# Nanobody edits at the surface of a Lactobacillales N-acetyltransferase

The target is an N-acetyltransferase from Lactobacillales, or possibly one domain of it. Its binding site combines β-strands rich in aromatic and aliphatic residues with neighbouring helices and loops.

Target sequence: MKIAMGLLSFISDFKDFDRLNKLCEKYQNEDNRALYLWKDEDTENFIGVIGVEFDDEDVLVRQIAVNPSFRHEGIAHKMLDAVQEINRKKSLMGTLELTSILTHWKEAPK

Starting binder, a 124-residue nanobody (VHH): EVQLVESGGGLVQPGGSLRLSCAASGRTFGVKAMGWYRQAPGKGRELVAGIIAFTGYTGYADSVKGRFTISRDNAKNTLYLQMNSLRPEDTAVYYCAFSPIIIIPLGGDDYDYWGQGTLVTVSS

Computed backbone of the complex, before any changes:
Amino acid sequence: MKIAMGLLSFISDFKDFDRLNKLCEKYQNEDNRALYLWKDEDTENFIGVIGVEFDDEDVLVRQIAVNPSFRHEGIAHKMLDAVQEINRKKSLMGTLELTSILTHWKEAPK
Amino acid sequence: EVQLVESGGGLVQPGGSLRLSCAASGRTFGVKAMGWYRQAPGKGRELVAGIIAFTGYTGYADSVKGRFTISRDNAKNTLYLQMNSLRPEDTAVYYCAFSPIIIIPLGGDDYDYWGQGTLVTVSS
Repeated sequence: MKIAMGLLSFISDFKDFDRLNKLCEKYQNEDNRALYLWKDEDTENFIGVIGVEFDDEDVLVRQIAVNPSFRHEGIAHKMLDAVQEINRKKSLMGTLELTSILTHWKEAPK
Repeated sequence: EVQLVESGGGLVQPGGSLRLSCAASGRTFGVKAMGWYRQAPGKGRELVAGIIAFTGYTGYADSVKGRFTISRDNAKNTLYLQMNSLRPEDTAVYYCAFSPIIIIPLGGDDYDYWGQGTLVTVSS
């Protein structure tokens, strides 16, 4: 959980420690939420996080963060690919703030 | 905290079968990733099989595909590994692992909770 908190803190809303703690408590206590951590194969560092909420037909992506040093390497798209593979029967949706990232990801060649 | 206890290991002849169990106790609420790992003498720990909550997504090491089956019983908080057609190369200490966070790409060993292990020996 500490590694996930560090990555989530790159999101401006979660630079506030109280908001970050409340978010992490939701992921710990709500069965319909999950955190994914991306481990970079070259450096073996955790450099990205996706937070989701499940419903019957969709996976709602609520948080995406990538370590700023790695943002130009397509890490967000790789993470979305992995989450989609794990959740084959569901569609990935984004919150309003994430619509652009999800749209570009859906339009990208695979 | 989550506590994991493996059982079902032992000595078996090549071609035999074993069923490993992993009993989970404590705060099992919110566990999202579960897996079986093994470590042979002098080798690193490797993934054998994994299962993801909600979707039931499963993955297997190539060396065990078609022979091993991972499953879980949510009512008993128990993870299983059915091992069929066992070979001497399957000899190892087998560990179960649980995590509230899913590590991607799958196949790593960065799980939060680990059992103490159960020894499986395949020998004639």

All structures and binding outcomes described here come from computation rather than measurement. Numbering is sequential along each chain and follows no antibody scheme. Each mutant is made from, and compared with, the best design so far, called the parent sequence.

In the starting model, binder I102 and I104 in CDR3 pair through backbone hydrogen bonds with the target strand running from L35 to K39. CDR2 lies against target D31, N32, F54, I86 and N87, while CDR1 meets target N29, D31 and R33.

## CDR3 and its neighbouring loops

The L106Y mutant, edited in CDR3, is predicted to perform far worse against the target than the parent sequence. Binder L106 rests against target I86, whereas the tyrosine finds no stable partner. Binder I52 also loses target I86, and binder F29 loses target D31. The larger ring may fit poorly in this version of the loop, and the edit is dropped.

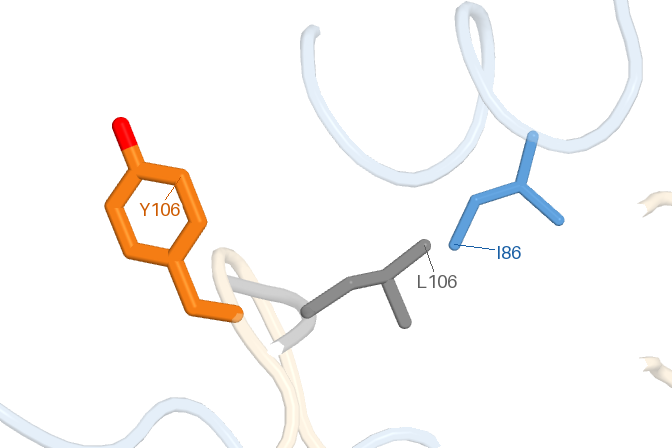
Binder edit L106Y beside target I86, with the old side chain in gray, the new one in orange and the target in blue. These views use one predicted model apiece and draw its polar contacts as dashes; the text goes by what most predictions agree on, which may be fewer bonds.

Carrying I52N and F54H in CDR2 with I101Y and P105L in CDR3, the binder is expected to bind far worse than the parent sequence. All four original residues touch the target: binder I52 meets I86, binder F54 meets D31, N32 and F54, binder I101 meets M1, L35 and L37, and binder P105 meets W38. The mutant cannot be placed reliably, no single edit can be blamed, and none is kept.

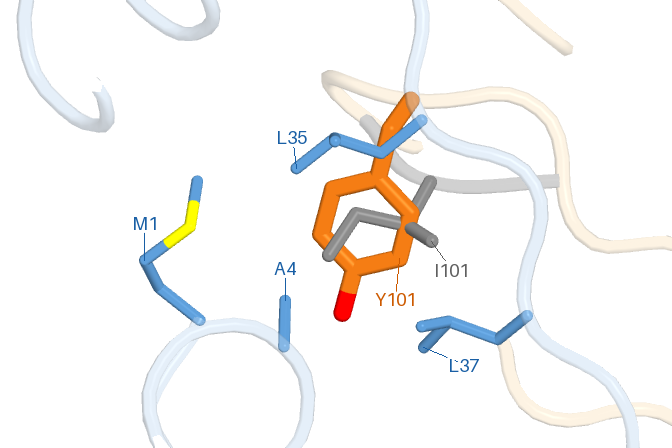
Binder edit I101Y with target M1, A4, L35 and L37.

Predicted affinity falls sharply after T55H in CDR2 and I102F in CDR3. In the parent sequence, T55 touches target N87, and I102 lies against target Y36 while its backbone pairs with target L35 and L37. Either ring could crowd its site, but the mutant's binding geometry is too uncertain to tell. Both edits are discarded.

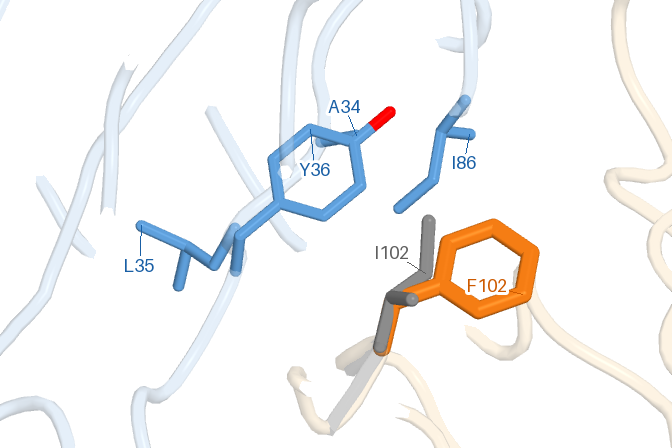
Binder edit I102F with target A34, L35, Y36 and I86.

Together, I52Y, T55E, I101T and I104T weaken modelled binding. The two CDR2 positions keep their contacts with target I86 and N87, while binder T101 loses target M1. Binder T104 preserves the strand pairing and adds a hydrogen bond to the target L37 backbone, but of the pocket formed by target Y36, W38, M79 and A82 it reaches only W38. Threonine may be too small and polar for that pocket, though its effect is not isolated. The set is dropped.

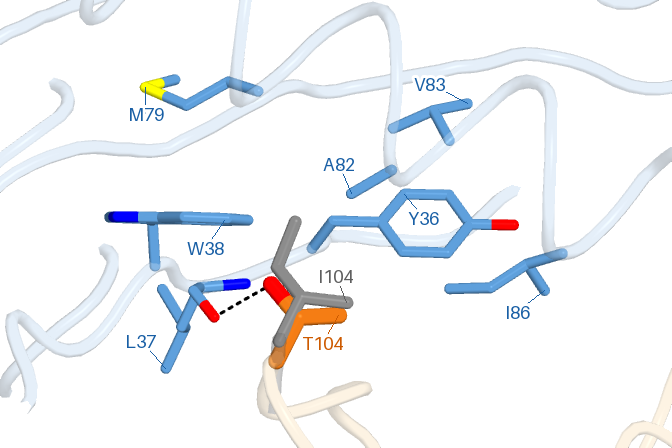
Binder edit I104T with target Y36, L37, W38, M79 and A82.

Against the target, the mutant with F29V, T55V, I103V and P105I is computed to perform far worse than the parent sequence. These edits alter the residues facing target N29 and D31, N87, L37 and F46, and W38, respectively. Shortening binder I103 and removing the rigid P105 might loosen the paired strand, although no dependable complex emerges to confirm this. The parent sequence stays.

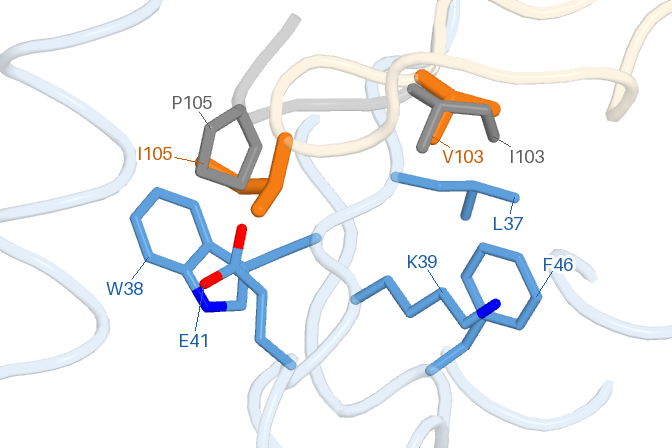
Binder edits P105I and I103V with target L37, W38, K39, E41 and F46.

## The paired strand and its flanks

With I101E alone, the binder is predicted to bind like the parent sequence. Glutamate still lies against target L35 and L37, presumably through its methylene groups, and exchanges nonpolar contact with target M1 for a hydrogen bond to its backbone. The position thus appears to tolerate a charged tip. The edit is not adopted in this step.

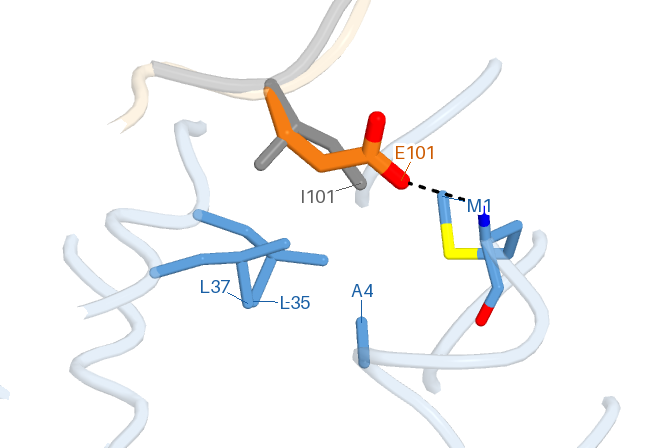
Binder edit I101E with target M1, A4, L35 and L37.

Computed affinity is reduced after I103L. Binder I103 touches both target L37 and F46, but leucine reaches only L37, and neighbouring binder I104 loses target M79. Because the two side chains are the same size, the position of the branch probably matters. New contacts elsewhere, with target Y27 and E41, do not compensate, and isoleucine stays.

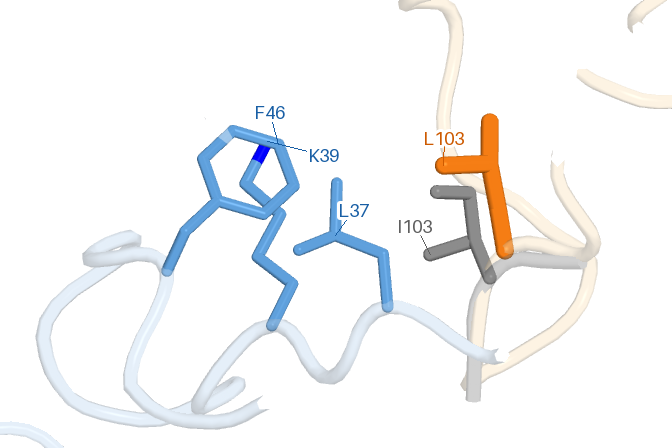
Binder edit I103L with target L37, K39 and F46.

F29H and I101P greatly weaken predicted binding. They replace the binder's ring against target N29 and D31 and its side chain against target M1, L35 and L37. Proline could distort the backbone just before the paired strand, but the mutant has no trustworthy placement to support that inference. Neither edit is kept.

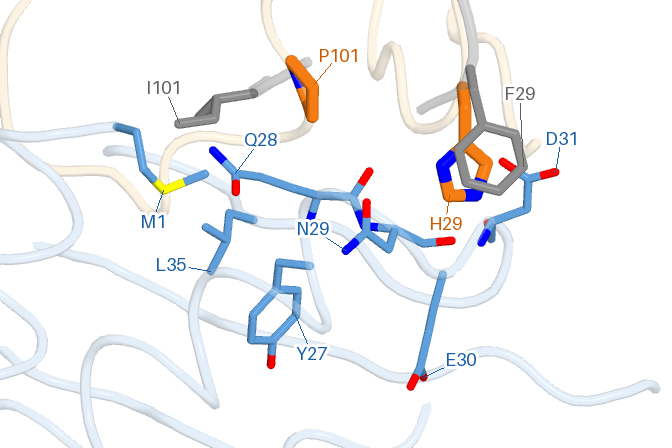
Binder edits F29H and I101P, laid onto the parent sequence's pose, with target M1, N29, D31 and L35.

The mutant with G30Q in CDR1 and I102V in CDR3 is expected to perform on a par with the parent sequence. Valine retains the backbone pairing and the contact with target Y36, suggesting that a smaller β-branched residue suffices. Where binder G30 only grazes the target, glutamine lies against target Q28, N29 and D31 and forms a backbone hydrogen bond with Q28. Binder F29 loses its contacts there, perhaps cancelling the gain. The parent sequence is retained.

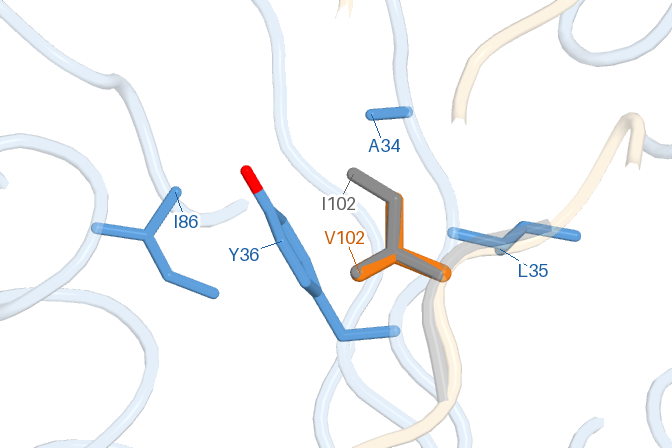
Binder edit I102V with target A34, L35, Y36 and I86.

Carrying D110Y in CDR3, the binder is modelled to bind far worse than the parent sequence. The aspartate forms a salt bridge with target K39 and touches F46. Tyrosine keeps F46 and reaches target I3 and the M1 backbone, while binder D109 takes over the salt bridge. That substitute seems insufficient, which suggests that the charge is best placed at position 110. The edit is dropped.

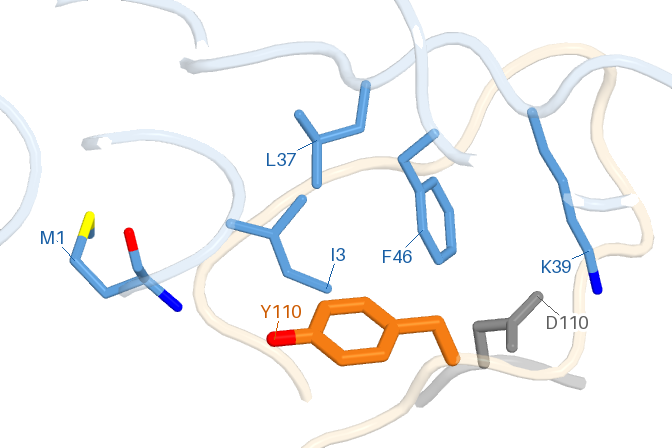
Binder edit D110Y with target M1, I3, L37, K39 and F46.

Predicted affinity is greatly reduced after F29L and I104S. Binder L29 only brushes target N29 and D31. Binder S104 keeps the backbone pairing and target W38 but loses Y36, M79 and A82, and binder L106 leaves target I86. As with threonine, an underfilled hydrophobic pocket is a plausible cause. Both edits are discarded.

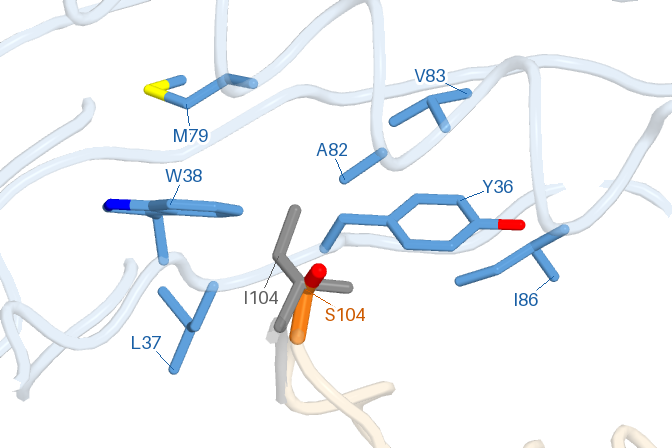
Binder edit I104S with target Y36, W38, M79, A82 and I86.

F29S, I101E, I104L and L106P together strengthen predicted binding. Binder L104 gives up target M79 but holds Y36, W38 and A82, as suits a large aliphatic residue, and binder E101 again bonds to the target M1 backbone. Binder S29 makes only faint contact, and positions 106 and 52 both lose target I86. Meanwhile binder K32 gains hydrogen bonds to the backbones of target Y27 and E30, although the preceding mutant has these too. The contacts therefore do not clearly explain the gain. All four edits enter the parent sequence.

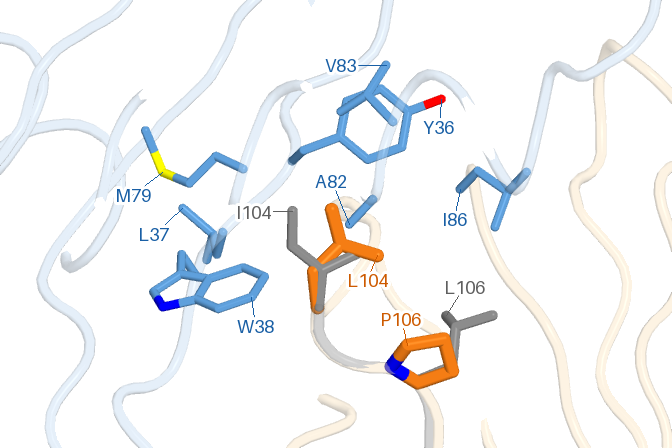
Binder edits I104L and L106P with target Y36, W38, M79, A82 and I86.

## CDR2 and the margins of CDR3

The mutant with F54Y and P100L is predicted to perform better than the parent sequence. Binder Y54 keeps the ring against target D31, N32 and F54, and its hydroxyl may suit this partly polar patch. Position 100 in CDR3 has no lasting target contact before or after, so any effect is probably through loop shape. Binder K32 gains target A34, and binder L104 gains target I86. Both edits are carried forward, with their separate contributions unknown.

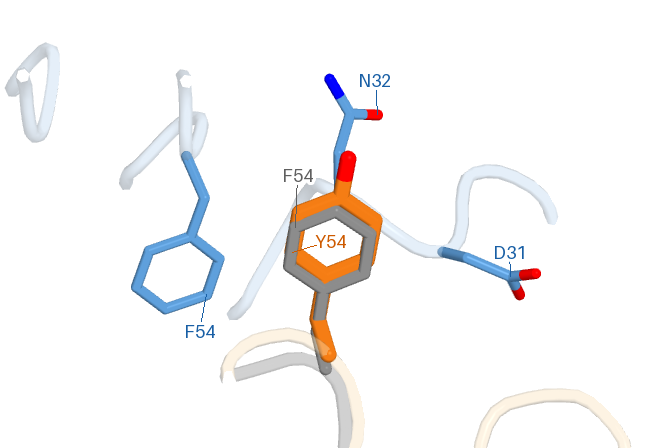
Binder edit F54Y with target D31, N32 and F54.

With Y57D in CDR2, the binder is expected to bind like the parent sequence. The tyrosine here rests against target N87 and K90, whereas aspartate only skims I86 and N87. Binder I52 gains contact with target F54, possibly offsetting the loss. Tyrosine is retained.

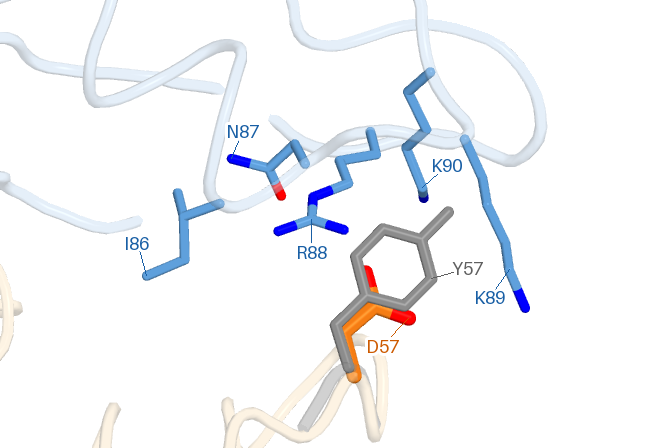
Binder edit Y57D with target I86, N87, K89 and K90.

Computed affinity is essentially unchanged after S99G. Neither residue at this CDR3 position engages the target consistently, which fits the neutral result. Serine stays.

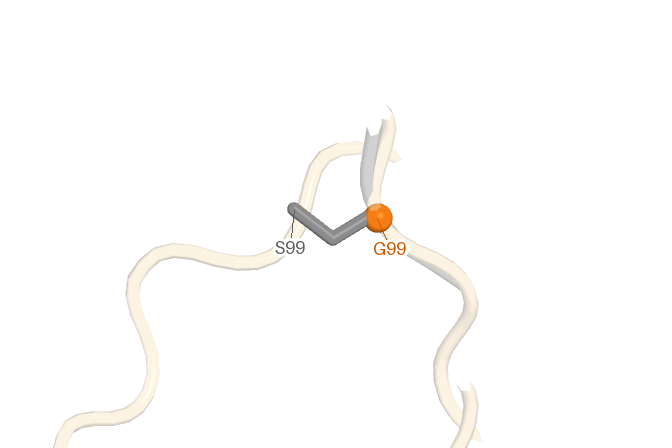
Binder edit S99G, with no target residue close enough to be drawn.

P106Y strengthens modelled binding. Proline has no stable target partner, and tyrosine only grazes target I86, while the binder's K32 and L104 lose target A34 and I86, respectively. These contacts do not account for the improvement. Tyrosine here fares far worse than leucine in the starting design, so its value apparently depends on the surrounding sequence and on what it replaces. The edit joins the parent sequence.

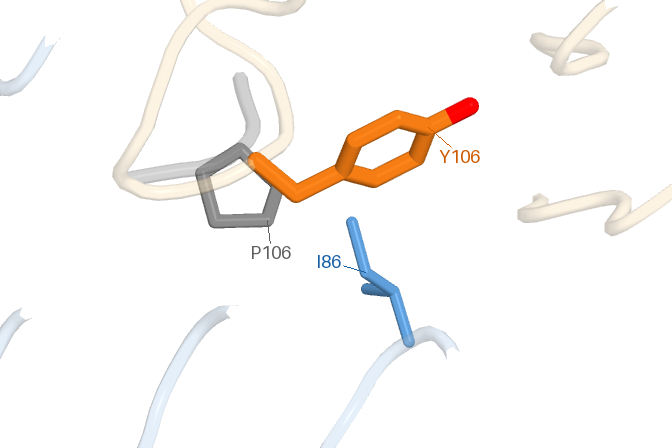
Binder edit P106Y beside target I86.

The mutant with Y54F, Y57E, I102P and Y106E is predicted to perform far worse than the parent sequence. Proline lacks the amide hydrogen that binder I102 uses in pairing with the target strand, making it a likely cause. The glutamates also put charges near hydrophobic target I86, and Y54F removes a hydroxyl near target D31 and N32. No reliable complex is obtained to separate these effects, and all four edits are dropped.

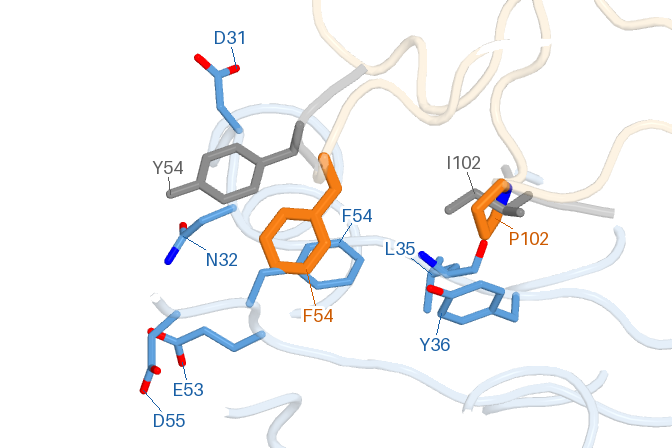
Binder edits I102P and Y54F, laid onto the parent sequence's pose, with target D31, N32, L35, Y36 and F54.

Carrying Y57D, E101I, Y106G and Y111S, the binder is computed to bind far worse than the parent sequence. Binder positions 57 and 106 lose target I86, and binder I101 trades the hydrogen bond to target M1 for nonpolar contact. Position 111 has no steady target partner in either form. Since the exchanges at 57 and 101 are each neutral in earlier backgrounds, removing two CDR3 tyrosines may unsettle the loop, but that remains an inference. None of the edits is kept.

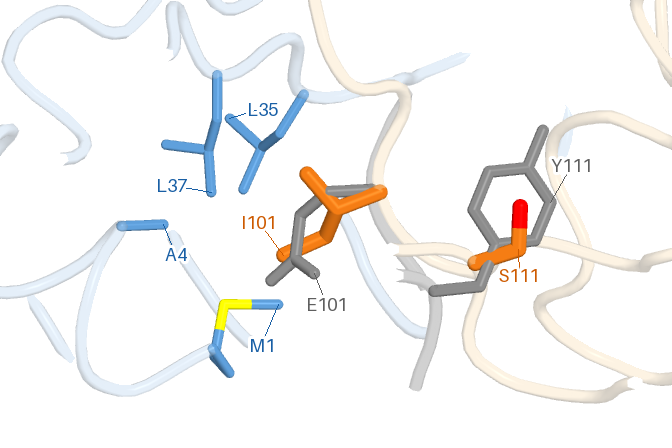
Binder edits E101I and Y111S with target M1, A4, L35 and L37.

Predicted affinity drops steeply after Y54S. Serine still touches target F54 but no longer reaches D31 or N32. Binder T55 also loses target F54, and binder K32 loses its bond to target Y27. Despite new contacts elsewhere with target N29 and E41, this single edit suggests that a large ring is needed to span the patch. Tyrosine stays.

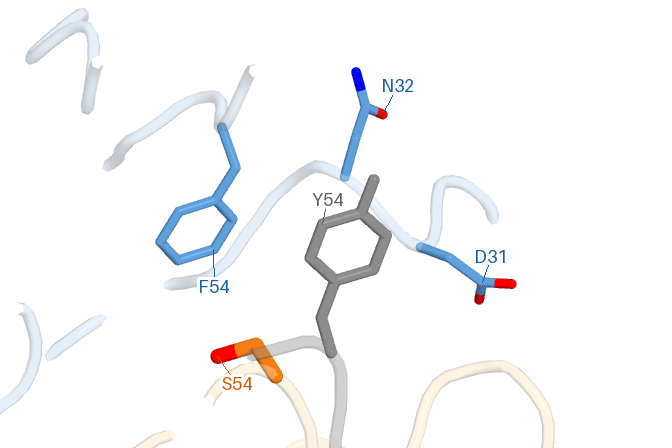
Binder edit Y54S with target D31, N32 and F54.

## The interface as a whole

The best design carries F29S, F54Y, P100L, I101E, I104L and L106Y relative to the start. It is predicted to bind far better than the starting binder, and its interface is modelled with confidence.

Final binder: EVQLVESGGGLVQPGGSLRLSCAASGRTSGVKAMGWYRQAPGKGRELVAGIIAYTGYTGYADSVKGRFTISRDNAKNTLYLQMNSLRPEDTAVYYCAFSLEIILPYGGDDYDYWGQGTLVTVSS

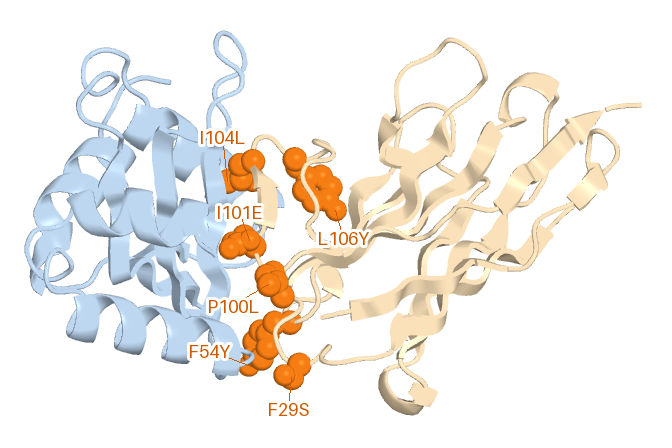
The final complex, with the target in pale blue, the binder in pale orange and the side chains that differ from the start as orange spheres.

The predictions favor a CDR3 that pairs, through the backbones of positions 102 and 104, with target L35, L37 and K39. Along that binder strand they favor isoleucine or valine at 102, isoleucine at 103 against target L37 and F46, and leucine or isoleucine at 104 in the pocket of target Y36, W38 and A82. Binder position 101 accepts isoleucine or glutamate. Around this core, the favored binder has D110 paired with target K39, an aromatic residue such as tyrosine at 54, and K32 bonded to the target backbone.

The predictions disfavor leucine at binder position 103, serine at 54 and tyrosine in place of D110. Less directly, because they come with other edits, small polar residues at 104 and proline at 101 or 102 also appear best avoided. Binder positions 57 and 99 each tolerate the single edit tried, while 106 needs judging in the context of its loop.